The target is a PAS domain-containing protein.

Target sequence: MLSRVQQESTVKKARLLQYWLSLSDDGLPDYRRFNALDIPDLLGDLAVVQVERPGPRFRFRLYGTRVADVRGKDLTGLCVGDPGVFSDDLNRIYLQGYQQVEASGEPVFKIVPYELQRNSVGNYHRLLLPFTDSVRGTGVCDVILLSFESVPLSKT

Starting binder sequence: MMTKSELRAALRRHAREIKREMEENPEFAEELRELLELLIQFGGPDLFDEILEVLIEAFEKGIEAFKRGVRVLLAILREVEEAQRRRQQQ

A model of the two together, with the target as the first chain:
Amino acid sequence: MLSRVQQESTVKKARLLQYWLSLSDDGLPDYRRFNALDIPDLLGDLAVVQVERPGPRFRFRLYGTRVADVRGKDLTGLCVGDPGVFSDDLNRIYLQGYQQVEASGEPVFKIVPYELQRNSVGNYHRLLLPFTDSVRGTGVCDVILLSFESVPLSKT
Amino acid sequence: MMTKSELRAALRRHAREIKREMEENPEFAEELRELLELLIQFGGPDLFDEILEVLIEAFEKGIEAFKRGVRVLLAILREVEEAQRRRQQQ
């Protein structure tokens, strides 16, 4: 049985997915349609990641306050996978997720066990949502929205 | 937020098309069945109702949005359930 905290986190991810689906027509939604006022209660858990080409490279453009609090720092402007951004193991795992989303054009959900994180009290639940960006106009996946929470496992 | 009565009514309105798609696409049928089983087995009634509302709203965009929603939500619940199972086996 899932704990209340796990269920609440799952509901947040499902509601964010619902929003993402509402913006989609026949493929990836355009990031220009994303409106923070549509989801004000979810914003603190979000980060916005720019896909930069060639590469691709994945740069944090906006980092929500609850994400920064869980991490202990704001990573805005840094690229996933660059030395020192995360531990070597986490850089590899996170980069794989962004690469998977960019290549497939489909949402990705991953749980990173807290045992891989030195100062975490819960598993990291990560939903990655791809967008295209018609203003910059080139790739299939140009922006990735990250929903990130530290979620304790159920005690028994 | 939809009541349970509103959810049932919405499901009845869409049932014929969903059943047709399940008949034409066995992989989708299995994904939907597994999603519902995981929600019943590991979720509470509140989580079940929330996920159903997400799916009903996806259906209003069309059957392909519904199928995509099912696939992603199933992937989420599989990952959550597997993480819980690994913890309990330690």

All structures and the effects of all edits were computed predictions, not measurements.

## Round 1: Q84→Y

Binder Q84, in helix 4, hydrogen-bonded to target Q6. With Q84→Y, predicted affinity was higher, and this design became the current lead. The tyrosine lay against target L2, Q6, N123, H125 and L153 and hydrogen-bonded to N123 and H125. Its ring probably covered surface that glutamine had left open, while still offering a polar tip.

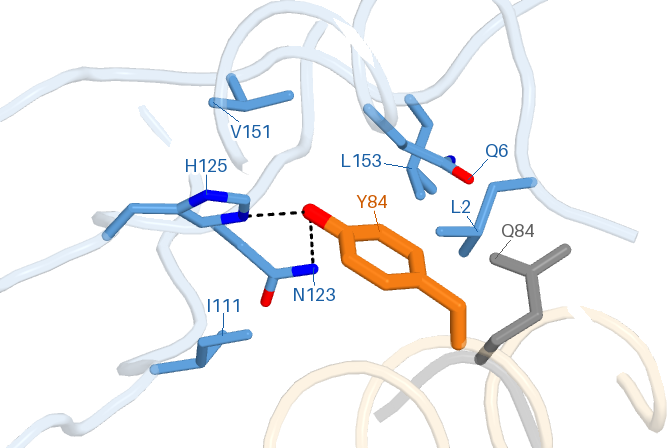
Q84→Y, with the old side chain in gray, the new one in orange and target residues, including L2, Q6, N123 and H125, in blue. In every panel, a dashed line is a polar contact in that particular model; the text goes by what most predictions agree on, which may be fewer bonds.

## Round 2: E53→N + E79→P

Binder E53, in helix 3, formed a salt bridge with target R15. Binder E79, in helix 4, rested on target strand residues F109, K110 and I111 and hydrogen-bonded to the I111 backbone. The variant ranked far lower than the current lead and was discarded. It could not be placed reliably on the target. Proline may have distorted helix 4 and removed its hold on the strand, although neither edit was tested alone.

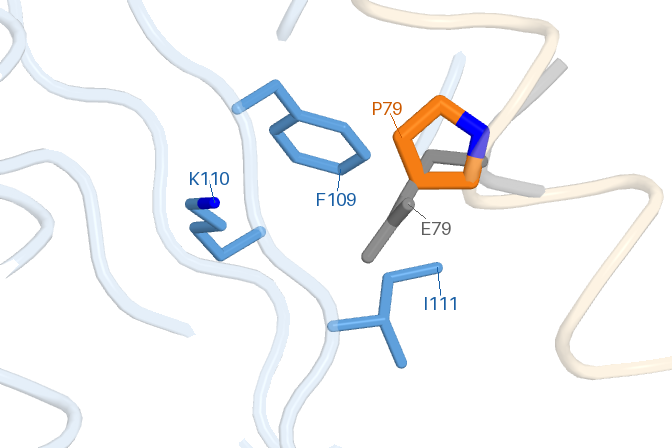
E79→P beside target F109, K110 and I111.

## Round 3: G44→K

G44, in a binder loop, only grazed target M1 and Q7. Predicted affinity was lower with lysine, so glycine stayed. The new side chain leaned on target Q7, a contact that does not explain the loss. The loop may need a backbone shape that glycine adopts more easily.

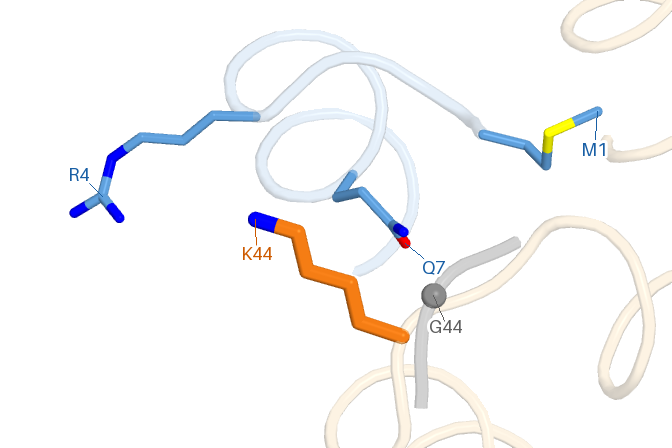
G44→K with target M1, R4 and Q7.

## Round 4: E53→S + L73→A

Binder E53 paired with target R15, while L73, in binder helix 4, sat against target helix residues A14 and L17. The double edit ranked lower and was dropped. S53 hydrogen-bonded to target Q18, and A73 scarcely reached L17. Lost nonpolar packing at position 73, the lost salt bridge or both probably outweighed the contacts gained along binder helix 3.

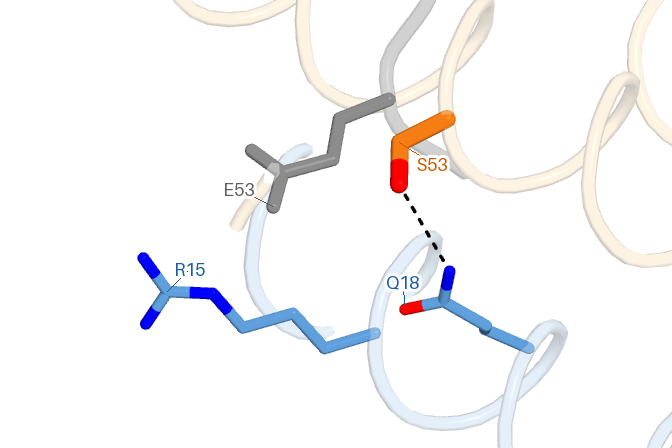
E53→S near target R15 and Q18.

## Round 5: E53→P + Y84→S

These edits replaced binder E53, the partner of target R15, and the tyrosine nestled among target L2, Q6, N123, H125 and L153. Predicted affinity was much lower, and the current lead stood. No trustworthy binding arrangement emerged. A proline within helix 3 and the removal of a large ring were both plausible causes.

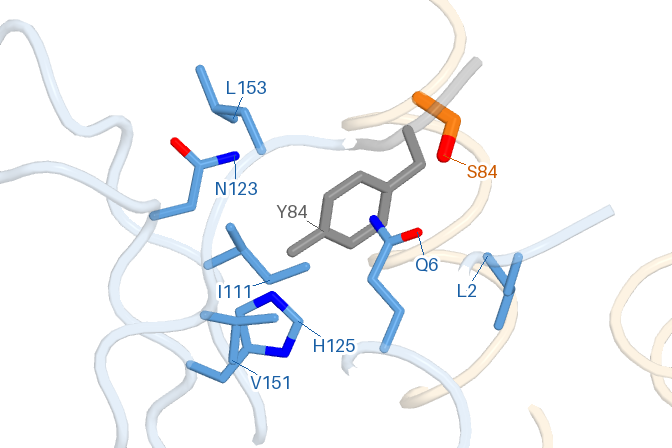
Y84→S among target L2, Q6, N123, H125 and L153.

## Round 6: L47→V

L47, in binder helix 3, contacted target T10. Valine ranked lower and was not kept. It touched target Q7 instead, and binder E53 lost its salt bridge to R15. Shorter and less suited to helices than leucine, valine probably seated this part of the binder less well.

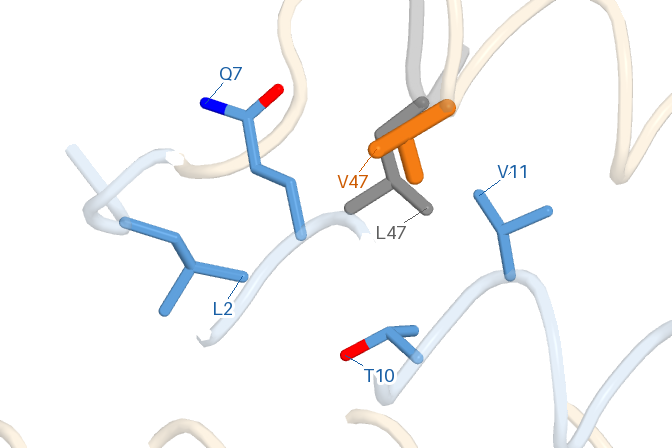
L47→V with target L2, Q7, T10 and V11.

## Round 7: L47→H + E53→I

Two residues of binder helix 3 changed together: L47, which met target T10, and E53, which paired with target R15. The result ranked far lower and was rejected. Its position on the target was too uncertain to assign contacts. A polar ring may fit poorly in the leucine's place, but the isoleucine could also have contributed.

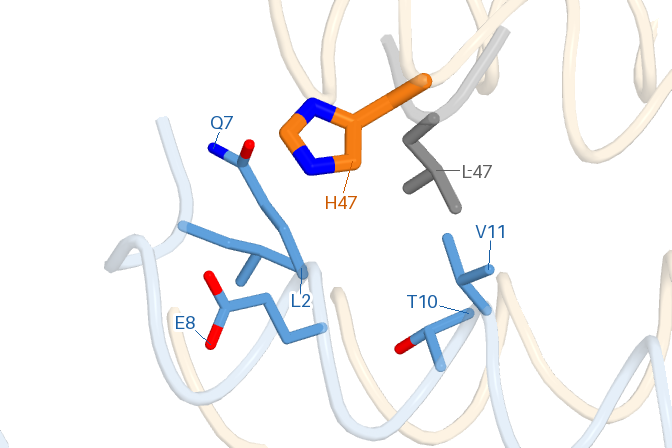
L47→H near target Q7, E8, T10 and V11.

## Round 8: V54→S + K61→I

In binder helix 3, V54 lay against target A14 and Q18. Binder K61 touched target S22, hydrogen-bonded to its backbone and formed a salt bridge with D25. The pair gave lower predicted affinity and was set aside. S54 retained only A14, while I61 met target L21 and S22 without polar bonds. Binder E50 and E53 also lost their bridges to R15, and E57 its hydrogen bond to Q18, suggesting a looser fit along the helix.

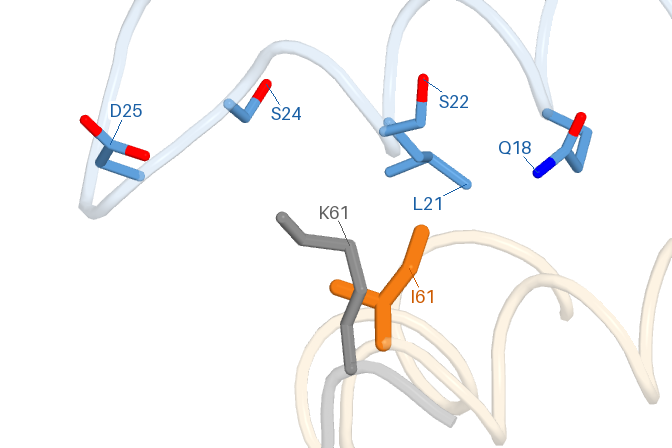
K61→I beside target L21, S22, S24 and D25.

## Round 9: E50→D + I76→F

Binder E50, in helix 3, touched target V11 and formed a salt bridge with R15, while binder I76, in helix 4, rested on target F109. Predicted affinity was far lower, and neither edit was retained. The modelled complex was unreliable. Phenylalanine may have crowded the space beside F109, or aspartate may have been too short for the glutamate's contacts.

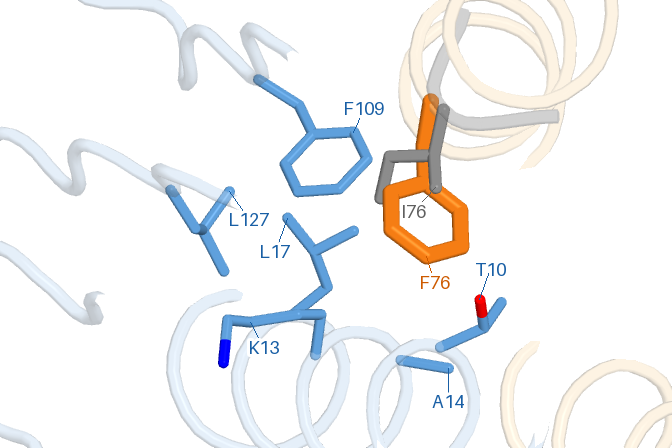
I76→F among target T10, K13, A14, L17, F109 and L127.

## Round 10: A65→L + A75→M

Both alanines lay in binder helix 4, where A65 brushed target L21 and A75 had no consistent partner. This variant ranked higher and became the current lead. L65 reached target loop residues S24 and D25, and M75 extended across target P107, V108 and F109. The larger nonpolar side chains probably covered unused surface, although their shares of the gain were not separated.

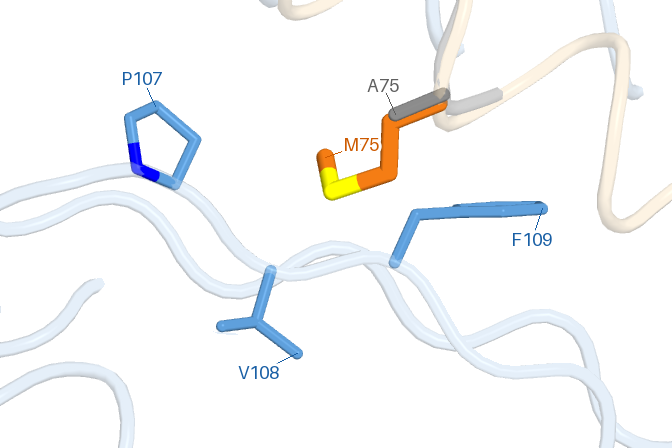
A75→M with target P107, V108 and F109.

## Round 11: L65→E

Binder L65, which contacted target S24 and D25, was changed alone. With glutamate, predicted affinity was much lower, so leucine remained. E65 made only glancing contact with D25, and binder K61 no longer rested on target S22, although binder G44 gained a backbone hydrogen bond to Q7. Repulsion from the acidic D25, together with lost packing, was the likely cause.

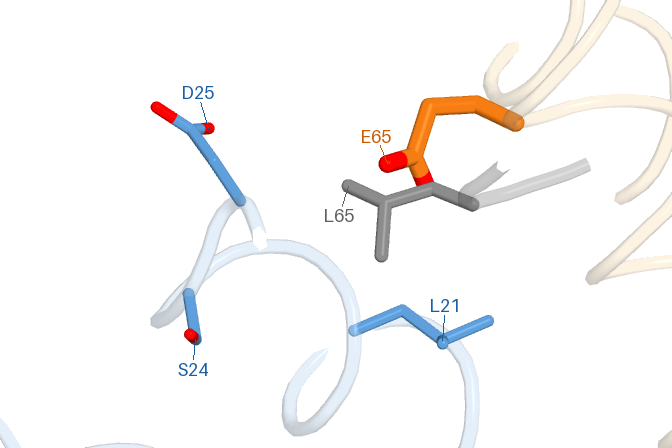
L65→E near target L21, S24 and D25.

## Round 12: L77→M + R87→E

In binder helix 4, L77 skimmed target T10 and R87 leaned on target L153. Predicted affinity was higher, and both edits entered the current lead. M77 still hardly touched T10, whereas E87 kept the L153 contact and hydrogen-bonded to target Q6 and S154, including the S154 backbone. Elsewhere, binder G44, L47 and Y84 gained contacts with target Q7, V11 and M1, respectively, while Y84 lost its Q6 contact and its hydrogen bonds to N123 and H125. The glutamate's bonds offered a plausible explanation, but a contribution from methionine could not be excluded.

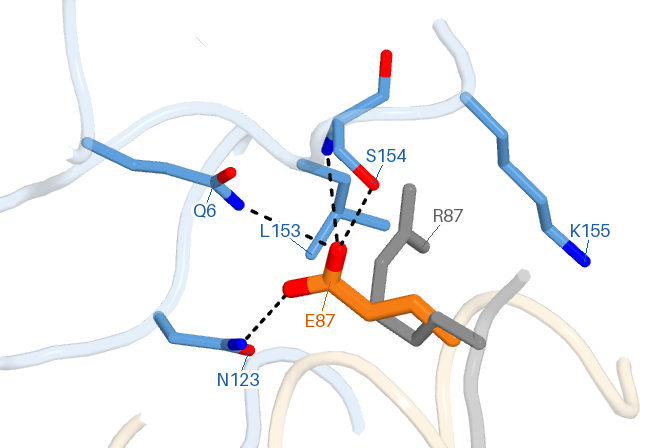
R87→E with target Q6, N123, L153, S154 and K155.

## Round 13: E50→Q + E53→R

Binder E50 still touched target V11 and paired with R15, but binder E53 now only grazed target Q18. The edited design ranked higher and took over as the current lead. Q50 lay along target V11, A14 and R15 and hydrogen-bonded to Q18, while R53 remained peripheral. Binder K61 and R68 gained hydrogen bonds to the backbones of target L21 and G105, respectively. Together, the edits apparently improved the fit enough to offset the lost salt bridge.

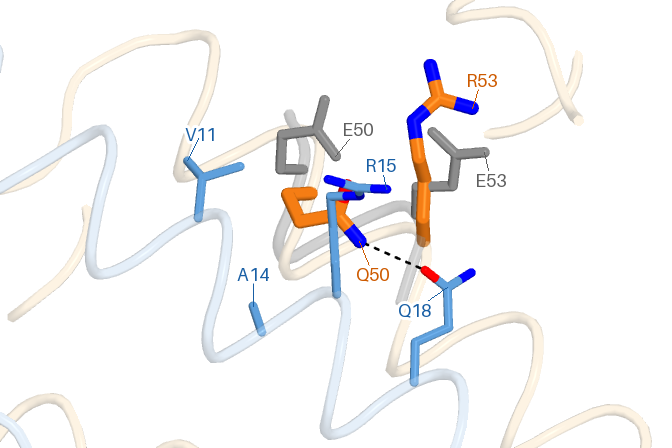
E50→Q + E53→R beside target V11, A14, R15 and Q18.

## Round 14: F42→Y + M75→L

F42, in binder helix 2, rested on target L2, and their backbones shared a hydrogen bond. Binder M75 spanned target P107, V108 and F109. The combination ranked lower and was not carried forward. Y42 preserved both interactions, but L75 made no lasting contact. Leucine probably lacked methionine's reach, though the tyrosine's hydroxyl might also have carried a cost.

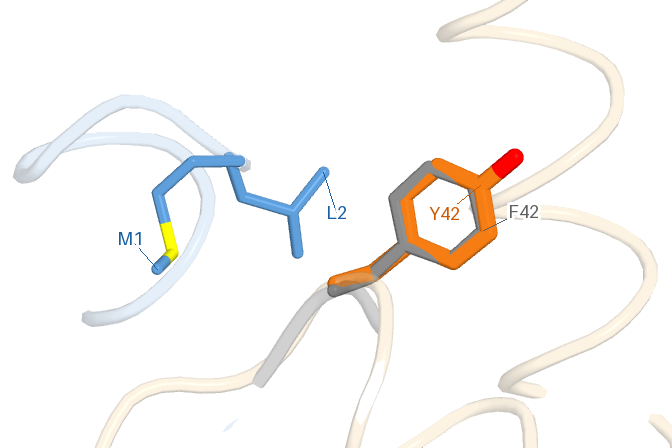
F42→Y with target M1 and L2.

## Round 15: Q50→E + E87→R

Two binder positions reverted to their starting residues. Q50 had contacted target V11, A14, R15 and Q18, and E87 had contacted target Q6, L153 and S154. Predicted affinity was lower, leaving the current lead unchanged. E50 touched only V11 and R15, with no salt bridge, and R87 paired with target E115 instead. Binder V80 and Y84 gained contacts, but G44, K61 and R68 lost their recently acquired hydrogen bonds. The new charge pair probably did not make up for the hydrogen bonds given up.

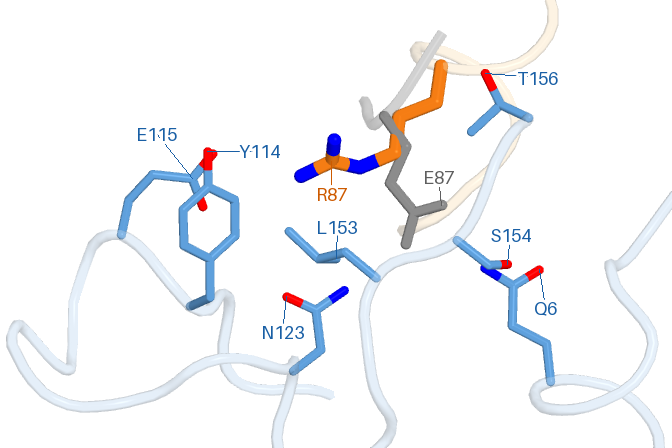
E87→R among target Q6, E115, L153 and S154.

## Round 16: V72→I + A83→L

In binder helix 4, V72 sat against target L17 and P107, and A83 against target I111. The bulkier pair ranked lower and was discarded. Both residues kept their partners without adding any, while binder E87 lost its contact with target L153 and its bond to the S154 backbone. The extra volume may have nudged the end of the helix away.

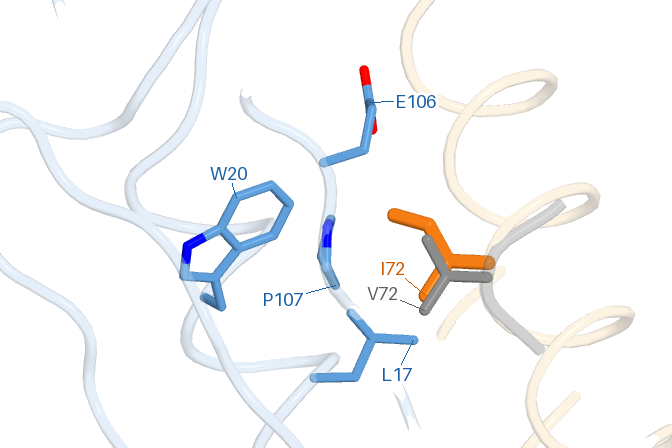
V72→I near target L17, W20, E106 and P107.

## Final design and target preferences

The best design came from round 13 and carried E50→Q + E53→R + A65→L + A75→M + L77→M + Q84→Y + R87→E. It ranked far higher than the starting binder, and its interface was predicted with confidence.

Final binder sequence: MMTKSELRAALRRHAREIKREMEENPEFAEELRELLELLIQFGGPDLFDQILRVLIEAFEKGIELFKRGVRVLLMIMREVEEAYRREQQQ

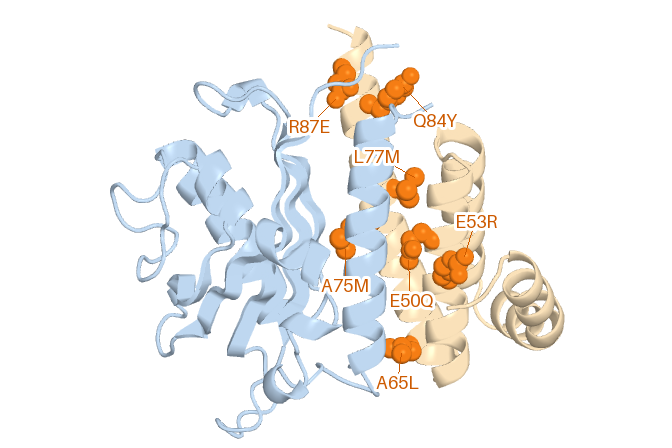
The whole final complex, with the target in pale blue, the binder in pale orange and side chains that differ from the start as orange spheres.

The predictions favored a binder whose helix 3 followed the target helix from T10 to S22, with leucine at 47, glutamine at 50, valine at 54, glutamate at 57 and lysine at 61 to reach target D25. Salt bridges to target R15 appeared dispensable. Before this helix, binder F42 and G44 held target L2 and Q7 through backbone hydrogen bonds.

On binder helix 4, the predictions favored nonpolar side chains of fitting size: L65, V72 and L73 toward target L21 and L17, and M75, I76 and A83 along target P107 to I111. An aromatic Y84 covered target M1 and L2, while binder R68, E79 and E87 supplied charged groups that bonded to the target backbone. Many of these preferences rested on paired edits or on contacts alone.

Single edits argued against lysine at binder position 44, valine at 47 and especially an acid at 65, beside target D25. Paired edits suggested avoiding proline within the interface helices, smaller side chains at 54, 73 or 84, loss of the lysine at 61, shorter reach at 75, and added bulk at 72, 76 or 83.